A single tryptophan, exposed at one end of a helix, is the most distinctive feature of the surface examined here. It belongs to the large ribosomal subunit protein eL31 of Candidatus Aenigmatarchaeota archaeon, possibly as one domain of a longer chain. The binder was a nanobody. Structures and binding outcomes alike were computed, not measured, so each effect below is a prediction, and whether any design really binds is unknown.

Target sequence: MVEANERIYTIPLRKAKKKPGNKRAKAAIKVINEFVERHMKAEIIKLDNPVNEYIWERGAHKIPSKVKVKVTKHENTAKVILFQK

Starting nanobody: QVQLVESGGGSVQAGGSLRLSCAASGYIYSVQGMGWFRQAPGKEREGVAALLTYSDKTYYADSVKGRFTVSLDNAKNTVYLQMNSLKPEDTALYYCAAARITTRYWYEPKFYDYWGQGTQVTVSA

Backbone model:
Amino acid sequence: MVEANERIYTIPLRKAKKKPGNKRAKAAIKVINEFVERHMKAEIIKLDNPVNEYIWERGAHKIPSKVKVKVTKHENTAKVILFQK
Amino acid sequence: QVQLVESGGGSVQAGGSLRLSCAASGYIYSVQGMGWFRQAPGKEREGVAALLTYSDKTYYADSVKGRFTVSLDNAKNTVYLQMNSLKPEDTALYYCAAARITTRYWYEPKFYDYWGQGTQVTVSA
């Protein structure tokens, strides 16, 4: 029986950090969505609120260098949960 | 919660233009996509245009491609729908919507969590 696919990833955000400061947080969100789509083959991606809060907590220009997440997939939907705070 | 307030609807003659605005407020960090839907009397609500808030990716219904442009002003948290070369068949109640998910099914109302009140667009021959 296939479990709801569950993986833990540490997603590097170095590409987002290279963006102009006011665009870094959105670029981080883009990196996370694209990473999850690619690695989980998901058509629908839900970032849990703590993931969004972690990326945005220091404003648009100050983002973390990486984010550790747990991704659970059921059918074509991946839920992304913060695995570090 | 996210609140959406639409404006810019009205009446125009065929060939005219209108720009719809949708101002978003509240917990907007959760919004991954925004879109425009429309509903004419007796018809189902249909997707018109949408965008991902974190990228340049935009989507359009075939019936509006080349005539309508969706855009986002990040500073104002406002999404726009520029409607050019309007036709009578564009007459409808237009709704702004916001989604907490990223999906390739941008045209499906069920994936949108927040909705505006609608603004009427009427295009006369």

Residues are numbered sequentially along each chain shown, not by an antibody scheme.

The tryptophan is W56. Around it, the target's helices present K26, I29, K30, N33, E37, N49, N52 and E53, and a neighboring strand carries I44, I45, K46 and L47, with A42 and E43 in the loop before it. The site is therefore mixed: nonpolar patches, lysines and separate acidic residues. In the starting model, binder Y29 (CDR1) packed on W56, Y54 (CDR2) lay across I29, K30 and N33, and CDR3 ran along the strand, with T102 pairing backbone to backbone with I45 and F111 against I44. This was the first working design.

## Mutant 1: T102D/Y105N

With T102D/Y105N in place, the binder was predicted to underperform the working design by a wide margin. Both sites lie in CDR3. T102 had hydrogen-bonded to target N33 and paired with the I45 backbone; Y105 had packed on and hydrogen-bonded to E43. The model gave no dependable placement for either replacement. Asparagine lacks the tyrosine ring, which may have cost packing at E43. The working design was unchanged.

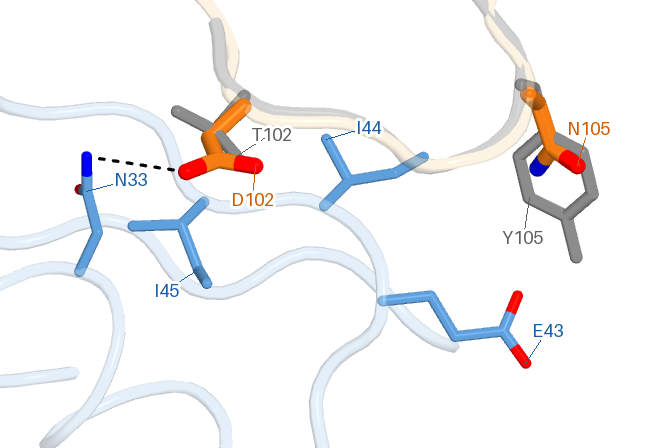
Close-up of T102D/Y105N near target N33, E43, I44 and I45, with the old side chains in gray, the new ones in orange and the target's residues in blue. Each close-up shows one of several predicted models, with close polar atoms joined by dashes; the text counts only contacts that most of the models share.

## Mutant 2: S55A/F111L

It was S55A/F111L that was evaluated next, and the resulting mutant was predicted to be a far looser binder than the working design. S55 (CDR2) had packed on target K30 and F111 (CDR3) on I44; neither new side chain could be placed reliably. Both substitutions are modest, and the contacts do not explain so large a loss. Neither was kept.

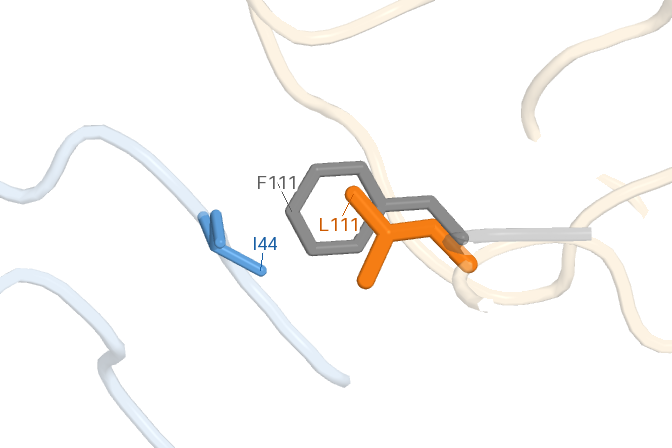
Close-up of F111L beside target I44.

## Mutant 3: Y27V/Y105A

Y27V/Y105A vs. the working design: predicted weaker, by a plain margin. Y27 (CDR1) had hydrogen-bonded to target E53, and Y105 had engaged E43. Valine and alanine made no lasting contact, and neighboring R104 also came away from E43. Y29 gained packing on N52 and E53. Neither new side chain can hydrogen-bond, which probably contributed. The working design stayed as it was.

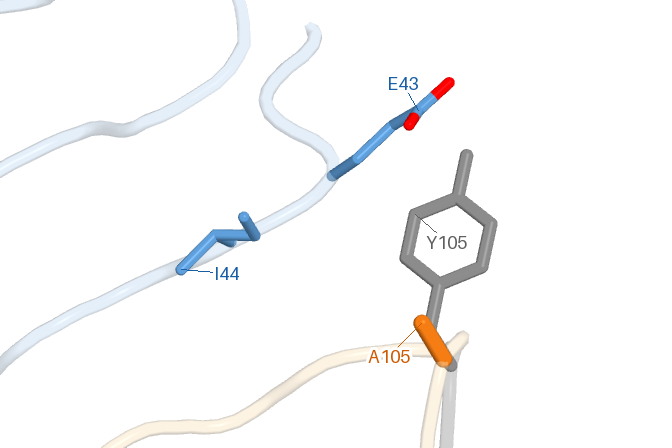
Close-up of Y105A near target E43 and I44.

## Mutant 4: L52R/D56G

Once L52R/D56G was adopted, the binder was predicted to bind the target about as before. Neither CDR2 residue had touched the target. R52 only grazed E37, while G56 made no contact; elsewhere, R104 formed a salt bridge with E43. Arginine's charge is opposite to that of E37, but so slight a contact probably contributed little. Neither mutation was carried forward.

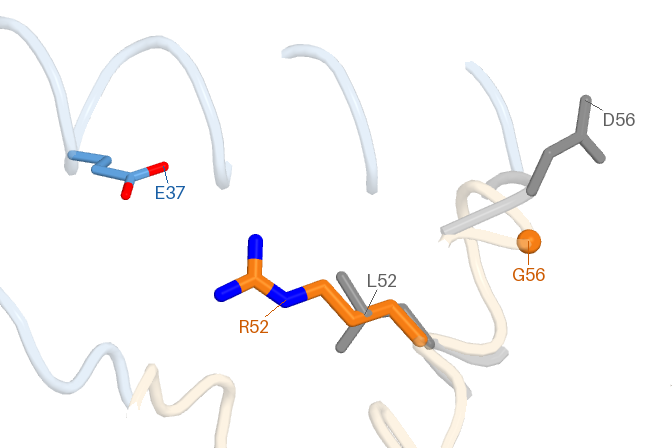
Close-up of L52R/D56G near target E37.

## Mutant 5: T53W/Y54G/F111Y

Variant T53W/Y54G/F111Y, scored against the target: a large predicted loss in affinity. T53 had used its backbone to hydrogen-bond to K26; W53 packed on that lysine instead. Y111 still packed on I44, and Q32 gained contact with L47. At position 54, the tyrosine's broad packing on I29, K30 and N33 shrank to a light touch on K30, N33 and E34. Glycine has no side chain to cover that surface, a likely part of the loss. The mutant was set aside.

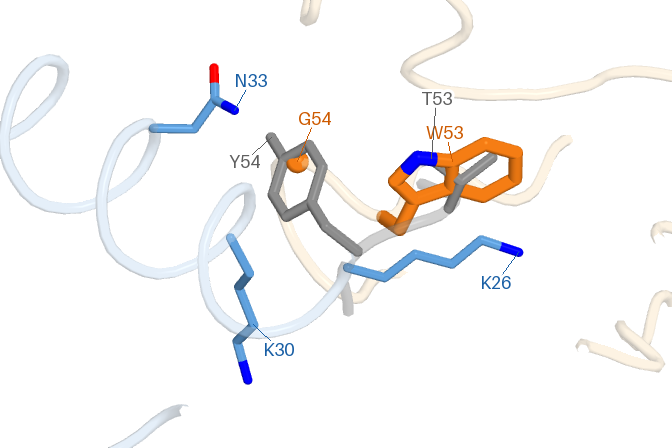
Close-up of T53W/Y54G near target K26, K30 and N33, with the old binder laid onto the new pose.

## Mutant 6: Y29Q/Q32Y

When Y29Q/Q32Y was applied, contact with the target was predicted to weaken greatly. Both residues are in CDR1. Q29 still packed on W56. Y32 exchanged the glutamine's hydrogen bond to N33 for one to N52, and packed on I29 and L47. Y27 moved its hydrogen bond from E53 to N52. These contacts look no poorer than the old ones, so they do not explain the result. The working design remained in place.

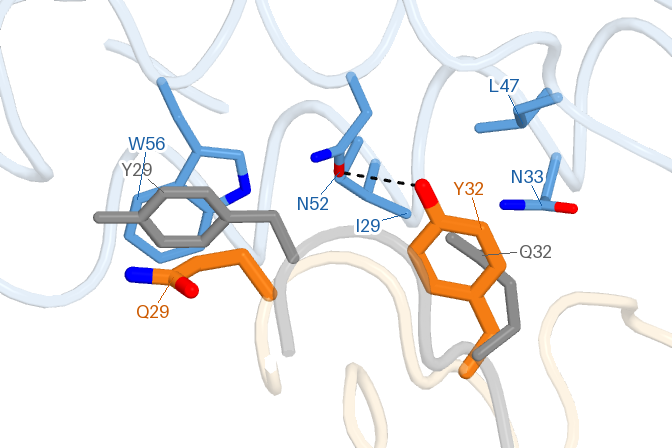
Close-up of Y29Q/Q32Y near target I29, N33, L47, N52 and W56.

## Mutant 7: L52R/Y105R

With L52R/Y105R in place, the binder was predicted to outperform the working design. R105 replaced the tyrosine's packing and hydrogen bond at E43 with a salt bridge, and framework residue N74 gained packing on K26. R52 again only brushed E37. Opposite charges at R105 and E43 offer a plausible reason, although the two mutations were not separated. Both were carried forward, making this the new working design.

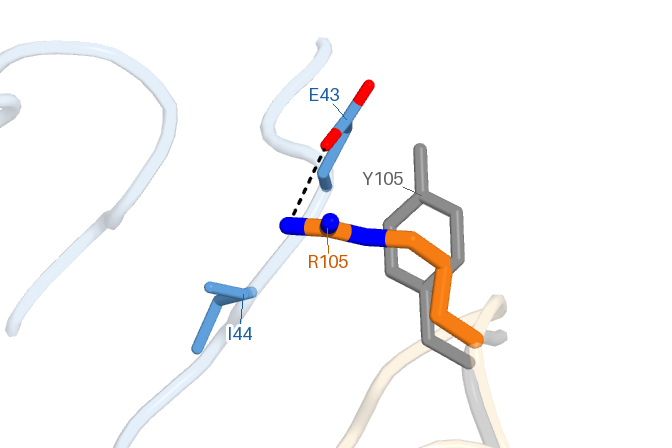
Close-up of Y105R near target E43 and I44.

## Mutant 8: Y54K/R100F

It was Y54K/R100F that was evaluated, and the resulting mutant was predicted to be a far looser binder than the working design. Y54 had packed on I29, K30 and N33. R100 (CDR3) had sat close to K46, a pairing of like charges that phenylalanine would remove. Neither new residue settled into a trustworthy position. Lysine at 54 would bring positive charge toward K26 and K30, a possible source of repulsion. Neither mutation was retained.

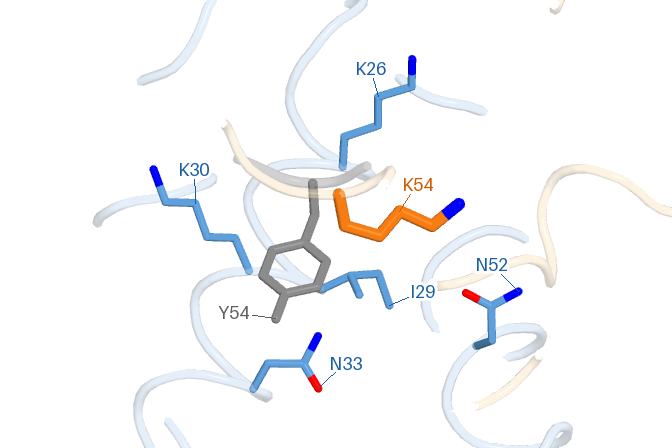
Close-up of Y54K near target K26, I29, K30, N33 and N52.

## Mutant 9: Y29W/T53W/S55Y

Y29W/T53W/S55Y vs. the working design: predicted much weaker. The original residues had packed on W56, hydrogen-bonded to K26 through the backbone, and packed on K30, respectively. None of the three larger aromatics was placed with confidence. Their added bulk may have been hard to accommodate together, though the mutant cannot show which one mattered most. The working design was unaltered.

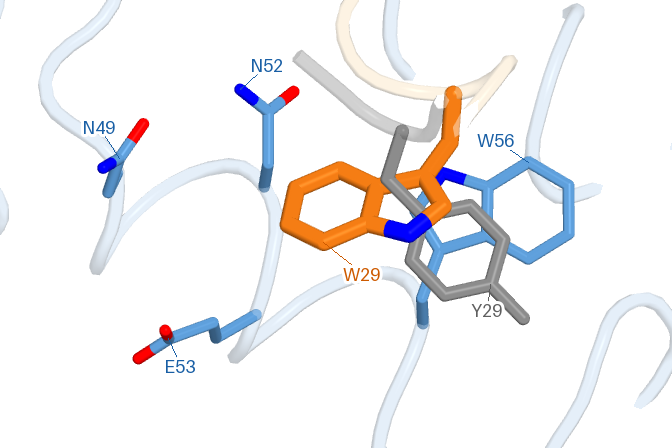
Close-up of Y29W near target N49, N52, E53 and W56.

## Mutant 10: Y29S/Q32D

Once Y29S/Q32D was adopted, the binder was predicted to bind the target far more loosely. Y29 had packed on W56 and Q32 had hydrogen-bonded to N33; the model supported no definite pose for their replacements. Aspartate would place a negative charge near nonpolar L47, a plausible cost, but the serine change was not tested apart from it. Both were discarded.

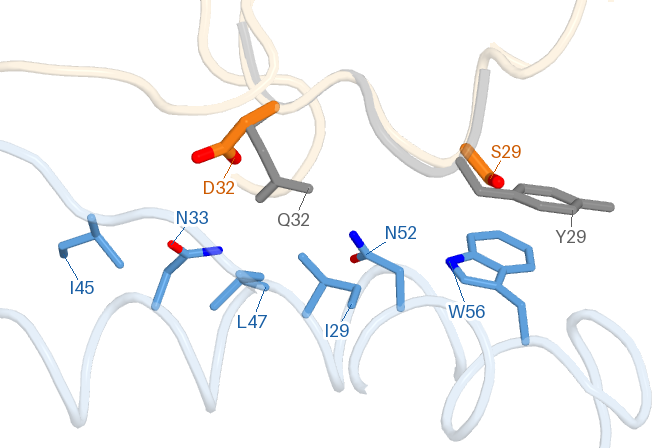
Close-up of Y29S/Q32D near target I29, N33, I45, L47, N52 and W56, with the variant laid onto the earlier design's pose.

## Mutant 11: R52K/T102L

Variant R52K/T102L, scored against the target: a large predicted loss in affinity. R52 had barely reached E37, and lysine would keep its positive charge. T102 had hydrogen-bonded to N33 while its backbone paired with I45. Neither substitute had a reliable modelled position. Leucine's side chain cannot hydrogen-bond, which may have contributed. The working design kept R52 and T102.

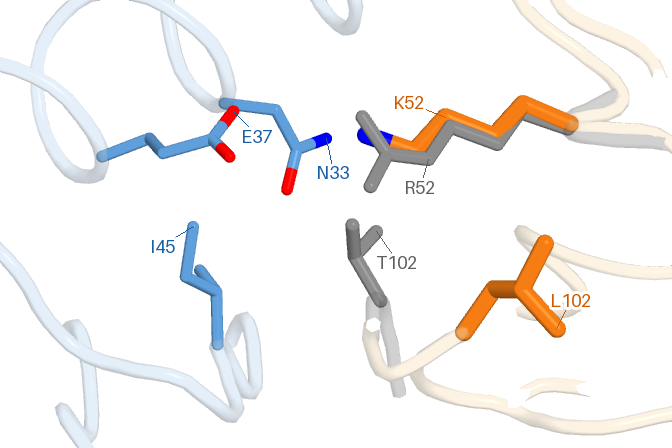
Close-up of R52K/T102L near target N33, E37 and I45, with the variant laid onto the earlier design's pose.

## Mutant 12: Q32N/T103F/F111W

When Q32N/T103F/F111W was applied, contact with the target was predicted to weaken greatly. Q32 had hydrogen-bonded to N33, T103 (CDR3) had lightly touched E43 and I44, and F111 had packed on I44. All three new side chains were left without a credible placement. Asparagine is shorter than glutamine and may have reached N33 less well, but the individual effects remain unresolved. No mutation was kept.

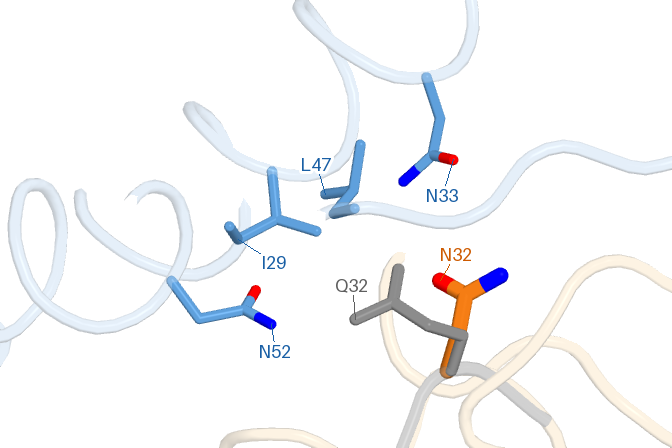
Close-up of Q32N near target I29, N33, L47 and N52, with the variant laid onto the earlier design's pose.

## Mutant 13: Y54Q/I101W/T102F

With Y54Q/I101W/T102F in place, the binder was predicted to underperform the working design by a wide margin. Three established contacts were disturbed: Y54 on I29, K30 and N33; I101 (CDR3) on I44 and K46; and T102 with N33 and I45. The replacements had no dependable pose. Glutamine lacks the ring that tyrosine laid on the helix, one possible contributor among three. The working design was retained.

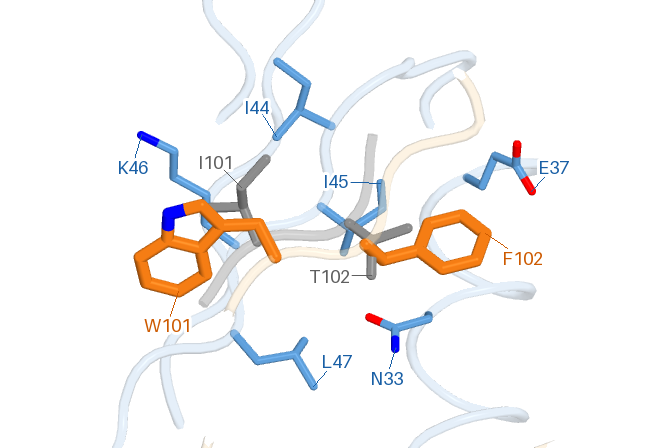
Close-up of I101W/T102F near target N33, E37, I44, I45, K46 and L47.

## Mutant 14: Y29H/Q32Y

It was Y29H/Q32Y that was evaluated, and the resulting mutant was predicted to be a tighter binder than the working design. H29 still packed on W56 and added a backbone hydrogen bond to N52. Y32 gave up N33 but packed on I29 and L47 and hydrogen-bonded to N52. Y54 shifted from K30 and N33 toward K26 and W56, while Y27 lost E53. Tyrosine's mix of ring and hydroxyl plausibly suited the partly nonpolar surroundings of position 32. Both mutations were carried forward into a new working design.

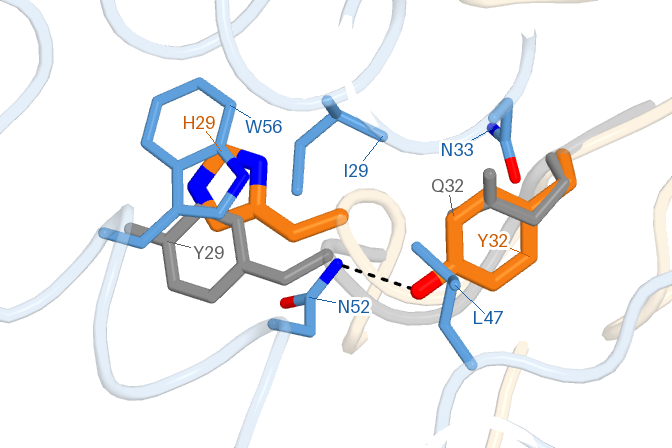
Close-up of Y29H/Q32Y near target I29, N33, L47, N52 and W56.

## Mutant 15: S30Y/G33M/D113S

S30Y/G33M/D113S vs. the working design: predicted stronger. S30 (CDR1) had barely met N52; Y30 packed on N49, N52 and E53 and hydrogen-bonded to E53. M33 and S113, like the residues they replaced, made no lasting contact. R104 gained a salt bridge with E37, and R105 packed on E43. The larger tyrosine probably helped by covering more of the helix, but the other two mutations cannot be ruled out. All three were carried forward, giving another working design.

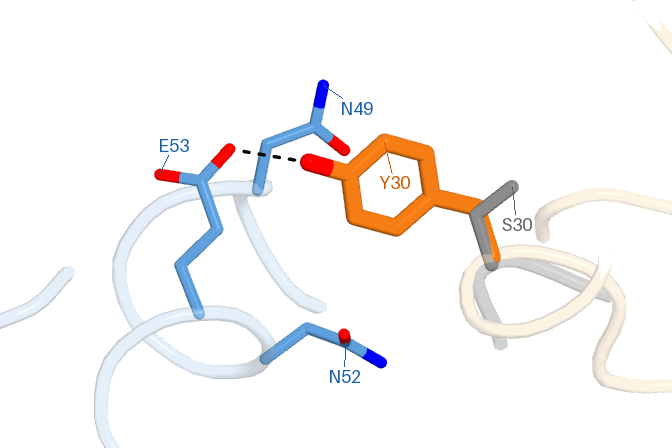
Close-up of S30Y near target N49, N52 and E53.

## Mutant 16: Y30L/Y32W

Once Y30L/Y32W was adopted, the binder was predicted to bind the target far more loosely. Y30 had contacted N49, N52 and E53, and Y32 had joined I29, L47 and N52. Neither leucine nor tryptophan was modelled in a secure position. Leucine cannot replace the hydrogen bond to E53, a likely but unisolated cost. Both tyrosines stayed.

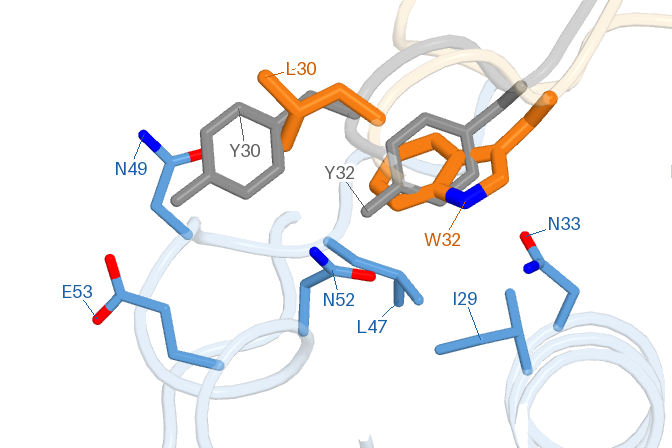
Close-up of Y30L/Y32W near target I29, N33, L47, N49, N52 and E53.

## Mutant 17: H29N/R104S

Variant H29N/R104S, scored against the target: essentially no predicted change in affinity. N29 preserved both the backbone hydrogen bond to N52 and the packing on W56. S104 kept its backbone pairing with E43 but lost the arginine's packing there and its salt bridge with E37. The preserved contacts may have been enough to hold the prediction steady. H29 and R104 remained in the working design.

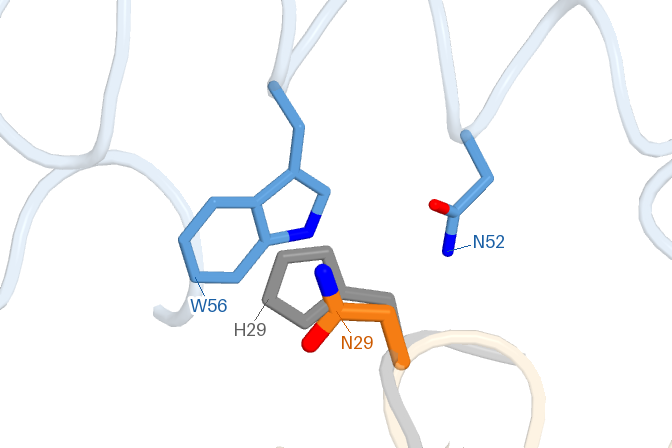
Close-up of H29N near target N52 and W56.

## Mutant 18: Y32I/S55G/F111D

When Y32I/S55G/F111D was applied, contact with the target was predicted to weaken greatly. I32 only skimmed I29 and N52, G55 lost K30, and D111 lost I44. Y54 also parted from W56, and T103 lost its hydrogen bond to the backbone of E43; T102 gained packing on I45. Charged aspartate is a poor match for nonpolar I44, probably one part of a broad loss. None of the mutations was kept.

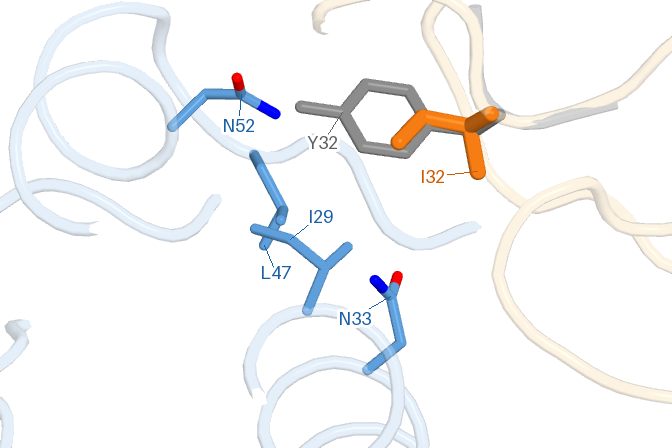
Close-up of Y32I near target I29, N33, L47 and N52.

## Mutant 19: Y54R/R105N

With Y54R/R105N in place, the binder was predicted to underperform the working design by a wide margin. Y54 had packed on K26, I29 and W56 and hydrogen-bonded to W56; R105 had held E43 by packing and a salt bridge. Neither replacement was positioned with confidence. Neutral asparagine cannot form that salt bridge, which may explain part of the loss. The working design again stood.

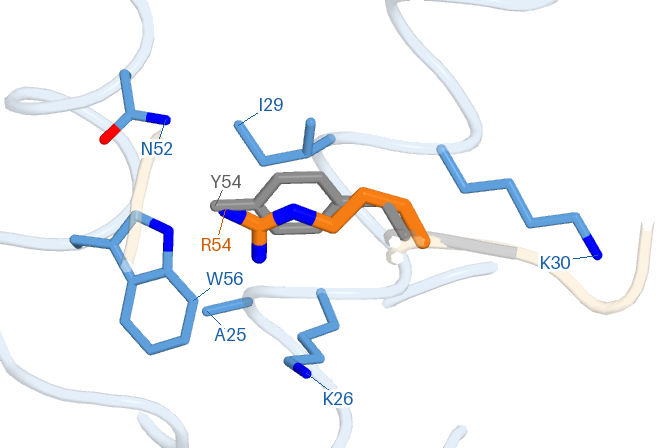
Close-up of Y54R near target A25, K26, I29, K30, N52 and W56, with the variant laid onto the earlier design's pose.

## Final design

The best design overall was the one reached with S30Y/G33M/D113S. Relative to the start it carried Y29H, S30Y, Q32Y, G33M, L52R, Y105R and D113S, and it was predicted to bind far better. In its final model, R52 formed a salt bridge with E37 and R100 hydrogen-bonded to N49.

Final nanobody: QVQLVESGGGSVQAGGSLRLSCAASGYIHYVYMMGWFRQAPGKEREGVAALRTYSDKTYYADSVKGRFTVSLDNAKNTVYLQMNSLKPEDTALYYCAAARITTRRWYEPKFYSYWGQGTQVTVSA

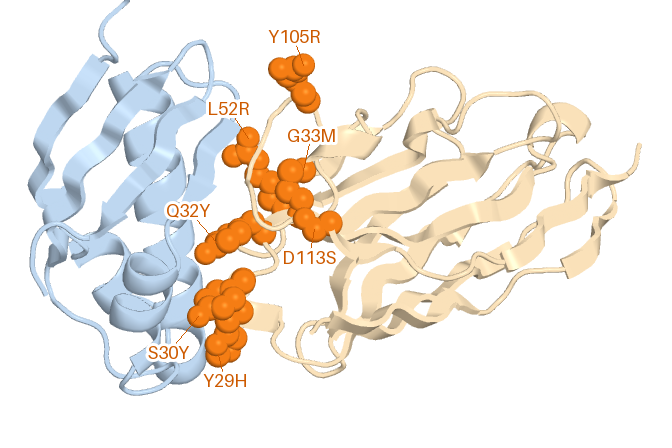
The whole final complex, with the target in pale blue, the binder in pale orange and the side chains that differ from the start shown as orange spheres.

## What this target wants from a binder

The predictions favor a CDR1 that covers the helical face around W56 and N52. Position 29 should pack on W56: histidine served in the best design and asparagine appeared equivalent, whereas glutamine, serine and tryptophan came with large losses. Tyrosine is favored at 30, beside E53, and at 32, between I29, L47 and N52. Its value at 32 depended on context, since the same change fared badly alongside Y29Q in the starting design.

In CDR2, Y54 is the residue to protect. Glycine, lysine, glutamine and arginine all coincided with large losses, so both an aromatic ring and the absence of added positive charge near K26 and K30 seem advisable. T53 and S55 are also best left small and polar.

In CDR3, the acidic E43 favors arginine at 105; asparagine and alanine there accompanied weaker predictions. T102 and F111, facing I45 and I44, tolerated none of the replacements tried, though the contacts do not always show why. R104 looked more negotiable, since serine there, paired with H29N, cost nothing evident.

Nearly all of these mutations were tested in combination, so the lessons are about favored patterns, not proven single effects. The safest reading is to match charge at E43 and E37, keep aromatic cover on the helices, and avoid disturbing several anchoring residues at once.